Biochemist: The target is RNA polymerase subunit sigma-24 from Bacteroidota, possibly just one domain of it, and the binder is a 73-residue minibinder.

Target sequence: MKKKSDAELLQAYQSLEDHDSLAALFIRYAAQVLGLCMQYLKHSADAEDAVMDIYTHIQKPLRHQNVQHFKAWIMQVSRNHCLQILRKKKGKYSIDITELNHMESTDNLHQVYIEDQWLDIMEEELENLSEEQQICLRMMYLEGHSYKEIAAIKDYELKKVKSYIQNGKRNLALRVEARKNHE

Starting binder: SSQRILDWAAMLFLIQNDDDDPDLEAAEEYFRSLAEVVEKHGFSARDLAEAVLERAHRLPEEVKELVRRYANQ

Computed backbone of the complex, before any changes:
């Protein structure tokens, strides 16, 4: 078997500008990158476009970057790219945070799922959370990572990961309830 | 599109029920309500249970056991 390691393919790209080696390296993980993009973007055409954008965007940085674990690196780059796409889409709707502080907290998440339109509203409100809150909630509840895994992957303190998740859940519930009351 | 419904229903269940002090009757009622939603979109309660269990790092064991009953249907 003459299968080259990730490190050998990356070194060939970095030292010789061997784009065939970069393509071979990326192809090894393209299905996993696409799967992640589908989890975040939910639409196959958008996810396929994101995979191509990721391949294009990594070429210049990767020429000089010391990447010891390519799989972990490409998945992190892909996650960040998807989050950036989601940030560009937000802004359709906003509620003043001071209005949220005056609202009664209830079991509103149970009622939101009754109608299909509320799944879109929940997704929109998740996108309106702080970046750290959004990523921690997605990594835990959509990707299935533990607190410790999120802390390791994002290089966050474990206490902050727990806080982002607890505050994120509370803020999401308040934002969804506010949407329901104004719509 | 259909997978989106399953993923979000699982996320809603997990967010609501990863509390250290579970109310099992409320948790089961919530699960069944979400199962009705996903069933309208071509999924089963088993599919929802499997999606929840794949992500169930923080669920109390009693809640996991409740959900496993639906995964074993």
């Amino acid at each position: 078997m003459k299968k080259k390691s990730d490190a050998e393919l990356l070194q060939a790209y970095q030292s010789l500008e061997d784009h065939d080696s970069l393509a071979a390296l990326f192809i090894r993980y393209a299905a996993q990158v696409l799967g992640l993009c589908m989890q975040y973007l939910k639409h196959s055409a958008d996810a396929e476009d994101a995979v191509m954008d990721i391949y294009t965007h990594i070429q210049k940085p990767l020429r000089h970057q010391n990447v010891q674990h390519f799989k972990a690196w490409i998945m992190q780059v892909s996650r960040n790219h998807c989050l950036q796409i989601l940030r560009k889409k937000k802004g359709k709707y906003s509620i003043d945070i001071t209005e949220l502080n005056h609202m009664e907290s209830t079991d509103n998440l149970h009622q939101v799922y009754i109608e299909d339109q509320w799944l879109d509203i929940m997704e929109e409100e998740l996108e309106n959370l702080s970046e750290e809150q959004q990523i921690c909630l997605r990594m835990m509840y959509l990707e299935g990572h533990s607190y410790k895994e999120i802390a390791a992957i994002k290089d966050y303190e474990l206490k902050k990961v727990k806080s982002y998740i607890q505050n994120g859940k509370r803020n999401l519930a308040l934002r969804v309830e506010a949407r329901k009351n104004h719509e | 599109s259909s997978q989106r419904i399953l993923d979000w229903a699982a996320m809603l269940f997990l967010i609501q029920n990863d509390d250290d002090d579970p109310d099992l009757e409320a948790a089961e009622e919530y699960f069944r309500s979400l199962a009705e939603v996903v069933e309208k979109h071509g999924f089963s309660a088993r599919d929802l249970a499997e999606a929840v269990l794949e992500r169930a790092h923080r669920l109390p064991e009693e809640v996991k056991e409740l959900v496993r009953r639906y995964a074993n249907q």

Structural biologist: Nothing here has been tested at the bench; the structures and every effect on binding come from computation.

Biochemist: Then take L12A/E29R first. Position 12 is in the binder's helix 1 and position 29 in its helix 2. If both changes were adopted, would they be worth keeping for binding purposes?

Structural biologist: Yes, predicted binding improves with them, and this candidate becomes the best design so far. Leucine 12 rests against the target's M122, and the much smaller alanine still does. Neither E29 nor R29 holds a steady contact with the target. The binder shifts a little, so that its V37 now packs against target D116, while its R4 loses K42. Those contacts don't clearly explain the gain, and the two changes can't be credited separately.

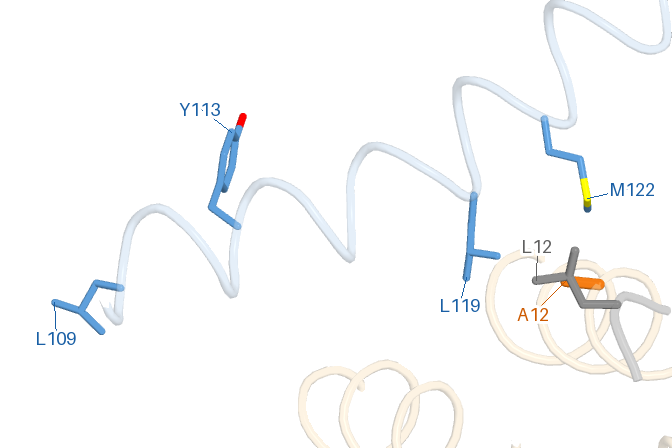
Close-up of L12A, with the old side chain in gray, the new one in orange and target residues L109, Y113, L119 and M122 in blue. Each close-up shows one of several predicted models, with close polar atoms joined by dashes; the discussion ignores those that don't recur across predictions.

Biochemist: Now M11T/A12V, two neighbors in helix 1. Does this candidate show enhanced affinity over the best design so far?

Structural biologist: No, the predicted affinity is greatly diminished, so the best design stays as it was. There, M11 reaches into a greasy patch of the target made by M122, L126, L137, Y141 and L142, and A12 touches M122. With threonine and valine in place, the model can't settle on a trustworthy placement for the binder, so there are no new contacts to read. Threonine is smaller and more polar than methionine, which probably suits that patch poorly, but valine's share is unknown.

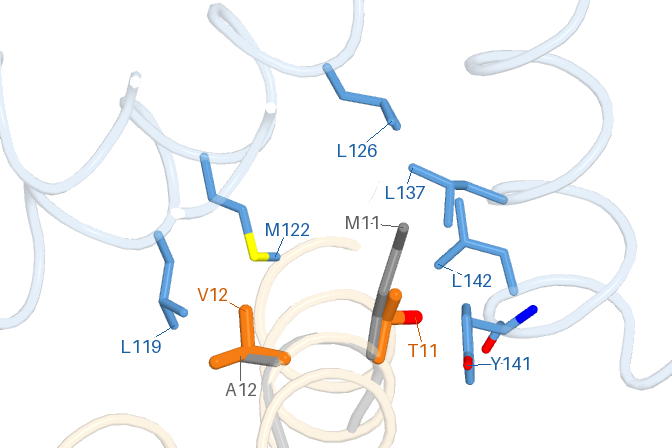
Close-up of M11T and A12V, with the variant laid onto the earlier design's pose and target residues L119, M122, L126, L137, Y141 and L142 drawn.

Biochemist: D7E/A12V/L34M/V37A spreads over two helices, with 7 and 12 in helix 1 and 34 and 37 in helix 2. Does it help or hurt?

Structural biologist: It hurts, and badly, by the model's estimate; the best design is unchanged. Before the changes, D7 only grazes target L142 and L34 only grazes L119, while A12 packs against M122 and V37 against D116. Afterwards the predicted complex has no reliable arrangement. Four changes arrive together, so the contacts can't say which one does the damage.

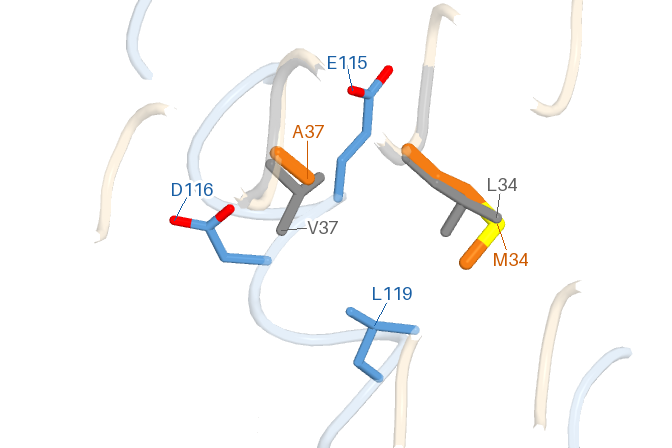
Close-up of V37A and L34M, with the variant laid onto the earlier design's pose and target residues E115, D116 and L119 drawn.

Biochemist: Here is a single change, M11I, at the helix 1 position facing that greasy patch. If it were adopted, would it be worth keeping for binding purposes?

Structural biologist: No, binding is predicted to decline sharply with it, and M11 stays. The methionine touches M122, L126, L137, Y141 and L142 on the target; with isoleucine, the model loses confidence in how the two proteins fit together. Isoleucine is hydrophobic too, so polarity isn't the issue. Shape may be: methionine's side chain is longer and unbranched.

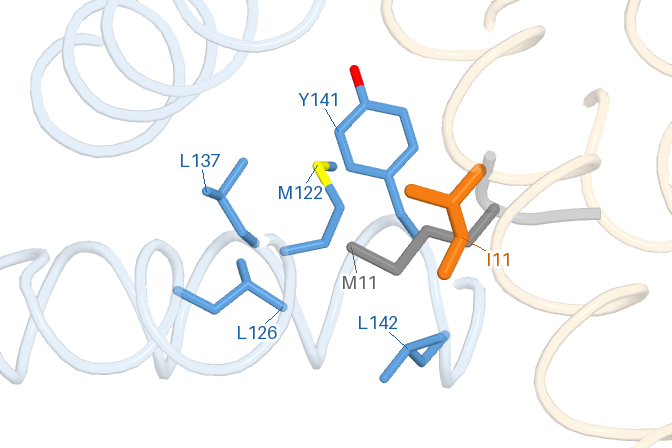
Close-up of M11I, with target residues M122, L126, L137, Y141 and L142 drawn.

Biochemist: I15P/R58A pairs a residue one turn further along helix 1 with one in the loop after helix 3. Does it show enhanced affinity over the best design so far?

Structural biologist: No, it is much diminished in the prediction, and the best design carries on unchanged. I15 packs against the target's Y141 and K169. R58 packs on M140 and Y147 and also hydrogen-bonds to Y147. The altered binder has no dependable modelled position on the target. Proline tends to disrupt a helix, so I15P is a likely contributor, but R58A also removes a long, charged side chain, and the pair was not separated.

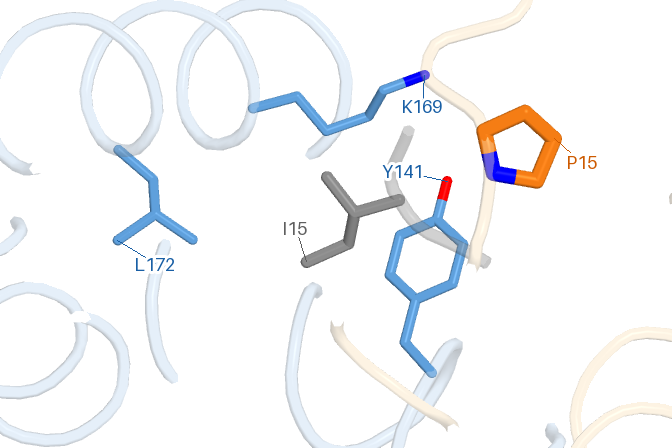
Close-up of I15P, with the variant laid onto the earlier design's pose and target residues Y141, K169 and L172 drawn.

Biochemist: V37A returns, this time alone, in helix 2. Does it help or hurt?

Structural biologist: It hurts, with a plain predicted loss, so V37 is kept. Valine packs against target D116. Alanine makes only glancing contact with E115, D116 and L119, probably because it is smaller. The pose also moves: binder R4 picks up K42 again, but W8 loses L142.

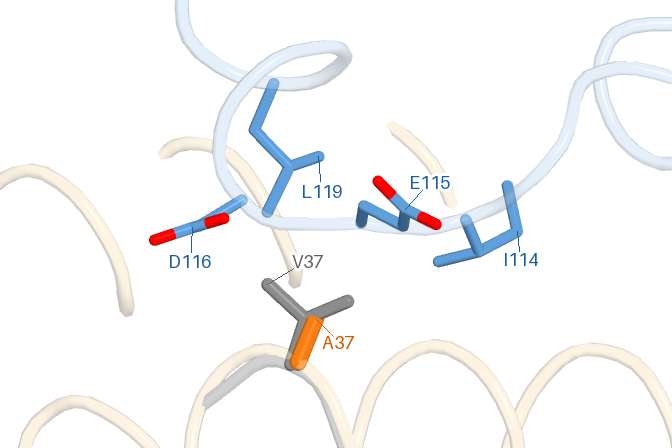
Close-up of V37A, with the old binder laid onto the new pose and target residues I114, E115, D116 and L119 drawn.

Biochemist: I5K puts a positive charge near the start of helix 1. If it were adopted, would it be worth keeping for binding purposes?

Structural biologist: Yes, binding is predicted to improve with it, and K5 is carried forward. The isoleucine packs only on target L119. The lysine keeps that contact, adds packing on D116, forms salt bridges with D116 and D120, and hydrogen-bonds to the backbone of D116. A positive side chain beside two aspartates is a likely reason for the gain. After a small shift, binder L34 also packs on L119, and E36 on V112.

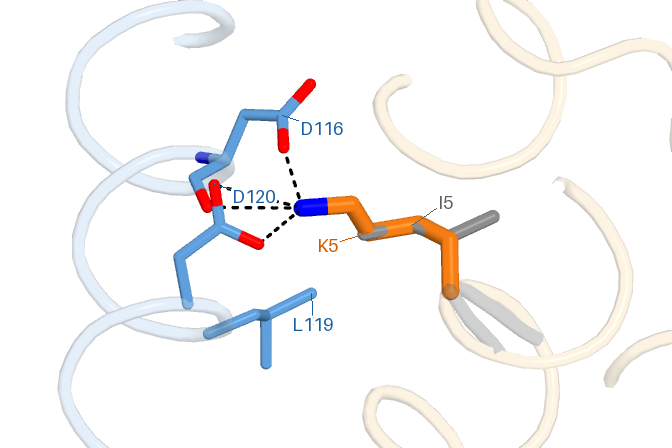
Close-up of I5K, with the old binder laid onto the new pose and target residues D116, L119 and D120 drawn.

Biochemist: D18S/S33N/R55L/R58H touches the loop after helix 1, helix 2, helix 3 and the loop beyond it. Does this candidate show enhanced affinity over the best design so far?

Structural biologist: No, the predicted affinity is far lower, and the best design stands. D18 has a salt bridge with target K169; S18 has only hydrogen bonds there and to Y141. S33 and N33 both merely graze E115. R55 gives up its hydrogen bond to the backbone of L142 and its packing on G144, leaving L55 against L142 alone. H58 keeps M140 but loses Y147. Elsewhere, K5 loses its backbone bond and its L119 contact, and M11 loses M122. Lost polar and charged contacts plausibly matter, though no single change can be blamed.

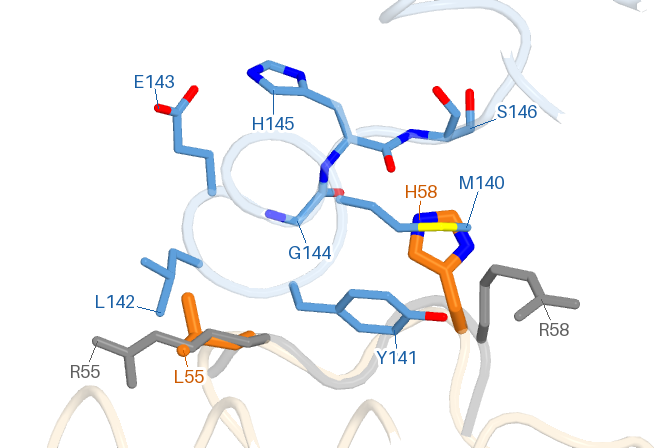
Close-up of R55L and R58H, with the old binder laid onto the new pose and target residues M140, Y141, L142, E143, G144, H145 and S146 drawn.

Biochemist: Back to position 11 with M11L. Does it help or hurt?

Structural biologist: It hurts, again by a wide predicted margin, and methionine stays. In the current best design M11 packs on target residues M122, L126, Y141 and L142. With leucine, the computed complex no longer has a believable pose. Leucine is hydrophobic but, like isoleucine, shorter and branched, so methionine's long, flexible chain may be what this patch accommodates.

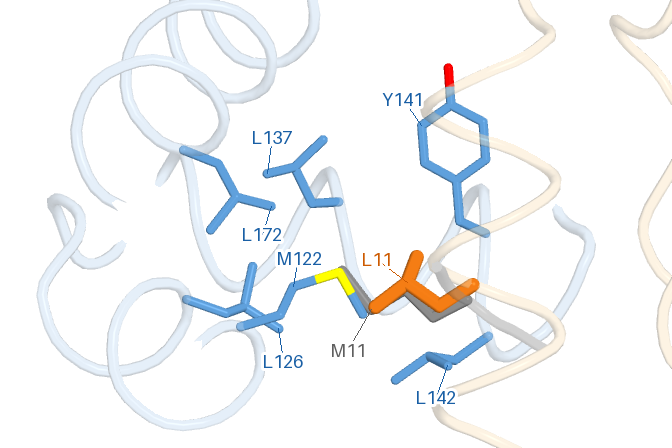
Close-up of M11L, with target residues M122, L126, L137, Y141, L142 and L172 drawn.

Biochemist: A12F places a large aromatic ring next door in helix 1. If it were adopted, would it be worth keeping for binding purposes?

Structural biologist: Not especially; predicted binding barely changes, and A12 remains. Alanine touches only M122 on the target, whereas phenylalanine reaches I114 and L119 as well. The binder shifts, and there are trades: R4 gains K42 and a hydrogen bond to the backbone of M38, and M11 gains L137, while K5 and L34 lose L119 and E36 loses V112. Those gains and losses may roughly cancel.

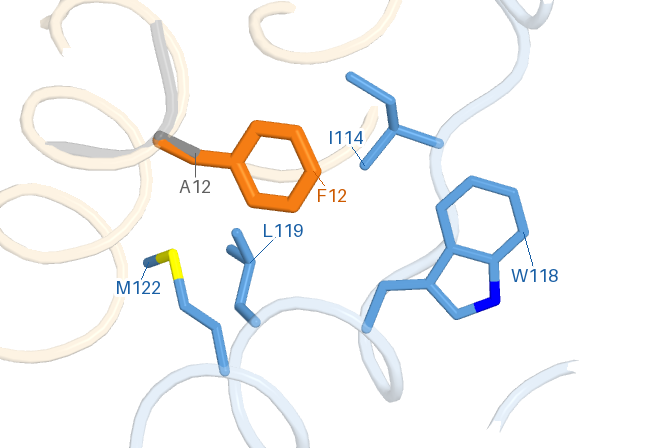
Close-up of A12F, with the old binder laid onto the new pose and target residues I114, W118, L119 and M122 drawn.

Biochemist: K40R keeps the positive charge late in helix 2. Does it show enhanced affinity over the best design so far?

Structural biologist: No, the predicted affinity is comparable, so K40 is retained. The lysine lightly brushes target L109 and V112, and the arginine packs more firmly on V112. With the charge unchanged and only one modest contact gained, a small effect is unsurprising.

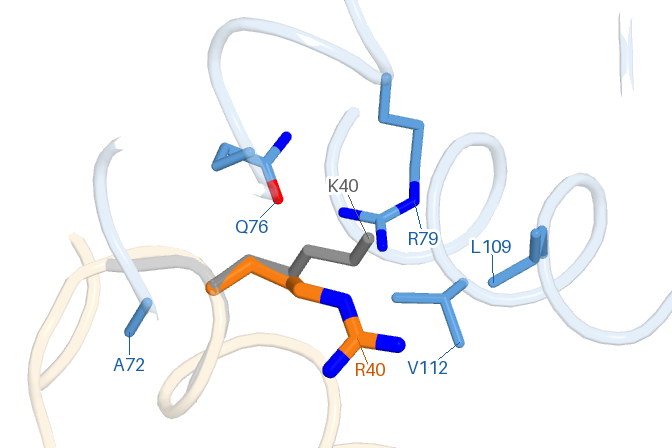
Close-up of K40R, with the old binder laid onto the new pose and target residues A72, Q76, R79, L109 and V112 drawn.

Biochemist: I15M/H57T combines a helix 1 position with the loop after helix 3. Does it help or hurt?

Structural biologist: It helps, according to the prediction, and both changes join the best design. I15 packs on the target's Y141 and K169; M15 keeps both and adds L172, perhaps because its side chain is longer. T57 still packs on G144, H145 and S146, but the hydrogen bond from H57 to the backbone of G144 is gone. The new contact at 15 looks favorable, yet the pair was only tried together.

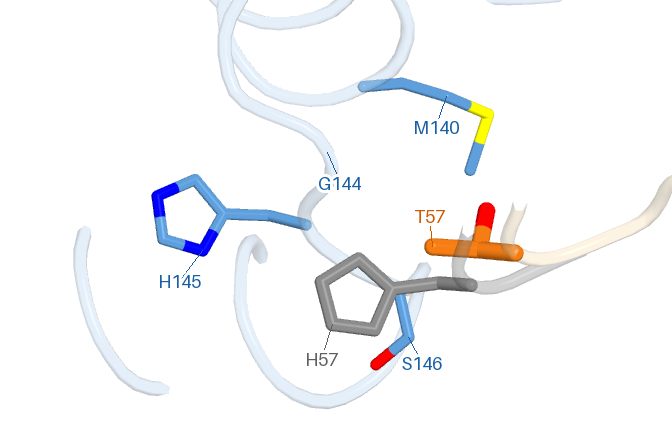
Close-up of H57T, with target residues M140, G144, H145 and S146 drawn.

Biochemist: Position 40 again, now K40P in helix 2. If it were adopted, would it be worth keeping for binding purposes?

Structural biologist: Not especially; binding is predicted to stay about the same, and K40 is kept. In the current best design K40 forms a salt bridge with target D116. Proline loses that and packs on W73 and Q76 instead, while binder L34 loses E115. Proline usually sits poorly in a helix, and the contacts don't show why the model sees so little cost here.

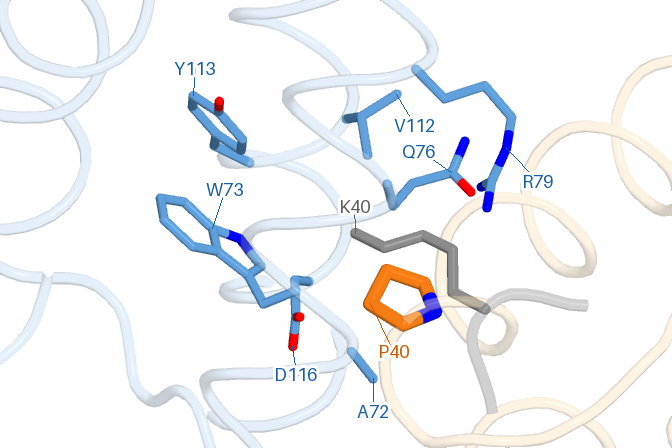
Close-up of K40P, with target residues A72, W73, Q76, R79, V112, Y113 and D116 drawn.

Biochemist: W8M/L14Q/D19G/R58Q has two changes in helix 1, one in the loop after it, and one in the loop after helix 3. Does this candidate show enhanced affinity over the best design so far?

Structural biologist: Yes, enhanced in the prediction, and all four changes are carried forward. W8 packs on target M122, E123, L126 and L142; M8 trades L126 for L119. Q14 still packs on Y141 and adds a hydrogen bond to its backbone, which leucine's side chain cannot make. Position 19 has no steady target contact either way. Q58 keeps M140 and Y147 but loses the hydrogen bond to Y147. Nearby, M11 gains L126, T57 gains a hydrogen bond to the backbone of H145, and R55 loses G144. The credit can't be divided among the four.

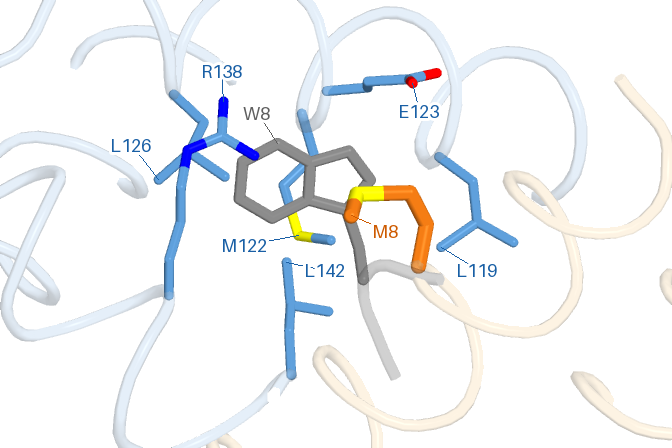
Close-up of W8M, with target residues L119, M122, E123, L126, R138 and L142 drawn.

Biochemist: A9K/D18K/E25R/R29K changes charge in helix 1, the following loop and helix 2. Does it help or hurt?

Structural biologist: It hurts severely in the model, and the best design is unchanged. A9 only skims target L119. D18 bonds to Y141 and forms a salt bridge with K169; E25 bonds to Q84 and forms one with K88; R29 bonds to Q84. Once altered, the binder has no pose the model trusts. D18K and E25R would set positive charges near target lysines, a likely source of repulsion, though the four were not tested apart.

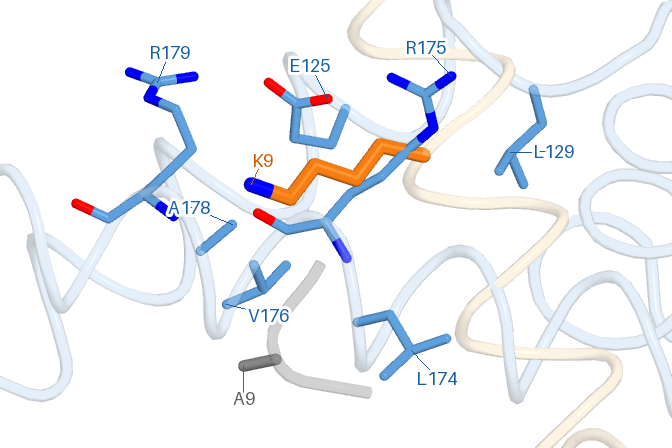
Close-up of A9K, with the variant laid onto the earlier design's pose and target residues E125, L129, L174, R175, V176, A178 and R179 drawn.

Biochemist: Which design finishes as the best?

Structural biologist: The one carrying W8M/L14Q/D19G/R58Q on top of the earlier kept changes. It is predicted to bind far better than the starting binder.

Final binder: SSQRKLDMAAMAFQMQNDGDDPDLEAAERYFRSLAEVVEKHGFSARDLAEAVLERATQLPEEVKELVRRYANQ

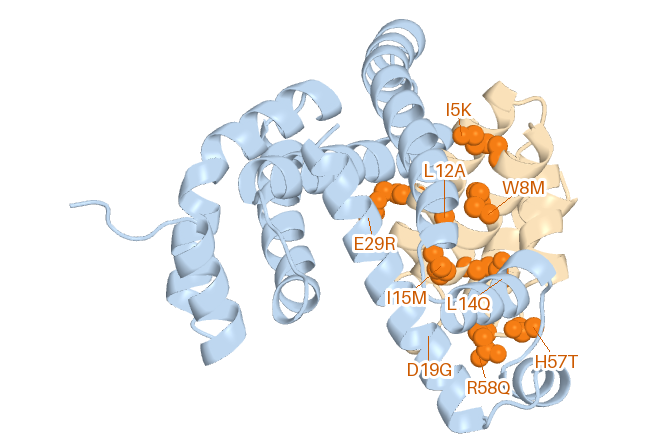
The whole final complex, with the target in pale blue, the binder in pale orange and the side chains that differ from the start as orange spheres.

Biochemist: So what does this target want from a binder?

Structural biologist: The predictions favor a helix 1 that lays long, flexible hydrophobic side chains over the target's greasy patch. Position 11 is the strictest: methionine is favored, isoleucine and leucine each fail alone, and threonine fails alongside A12V. Methionine also appears in the best design at 8 and 15, though it arrived there with other changes. Position 12 is looser, since alanine and phenylalanine come out alike.

Around that patch, charge should complement the target. Lysine at 5 suits D116 and D120, the clearest single gain. Acidic residues at 18 and 25 face K169 and K88, and the candidates that replace them do badly, though always in company. In helix 2, valine at 37 is favored over alanine, while position 40 tolerates arginine or even proline.

At the far edge, R55 packs on L142, T57 and Q58 cover the loop at G144 to H145 and nearby M140 and Y147, and Q14 bonds to the backbone of Y141. Their separate worth is unresolved. What the predictions advise against is swapping M11, trimming V37, and, with less certainty, placing proline at 15 or positive charges beside the target's lysines.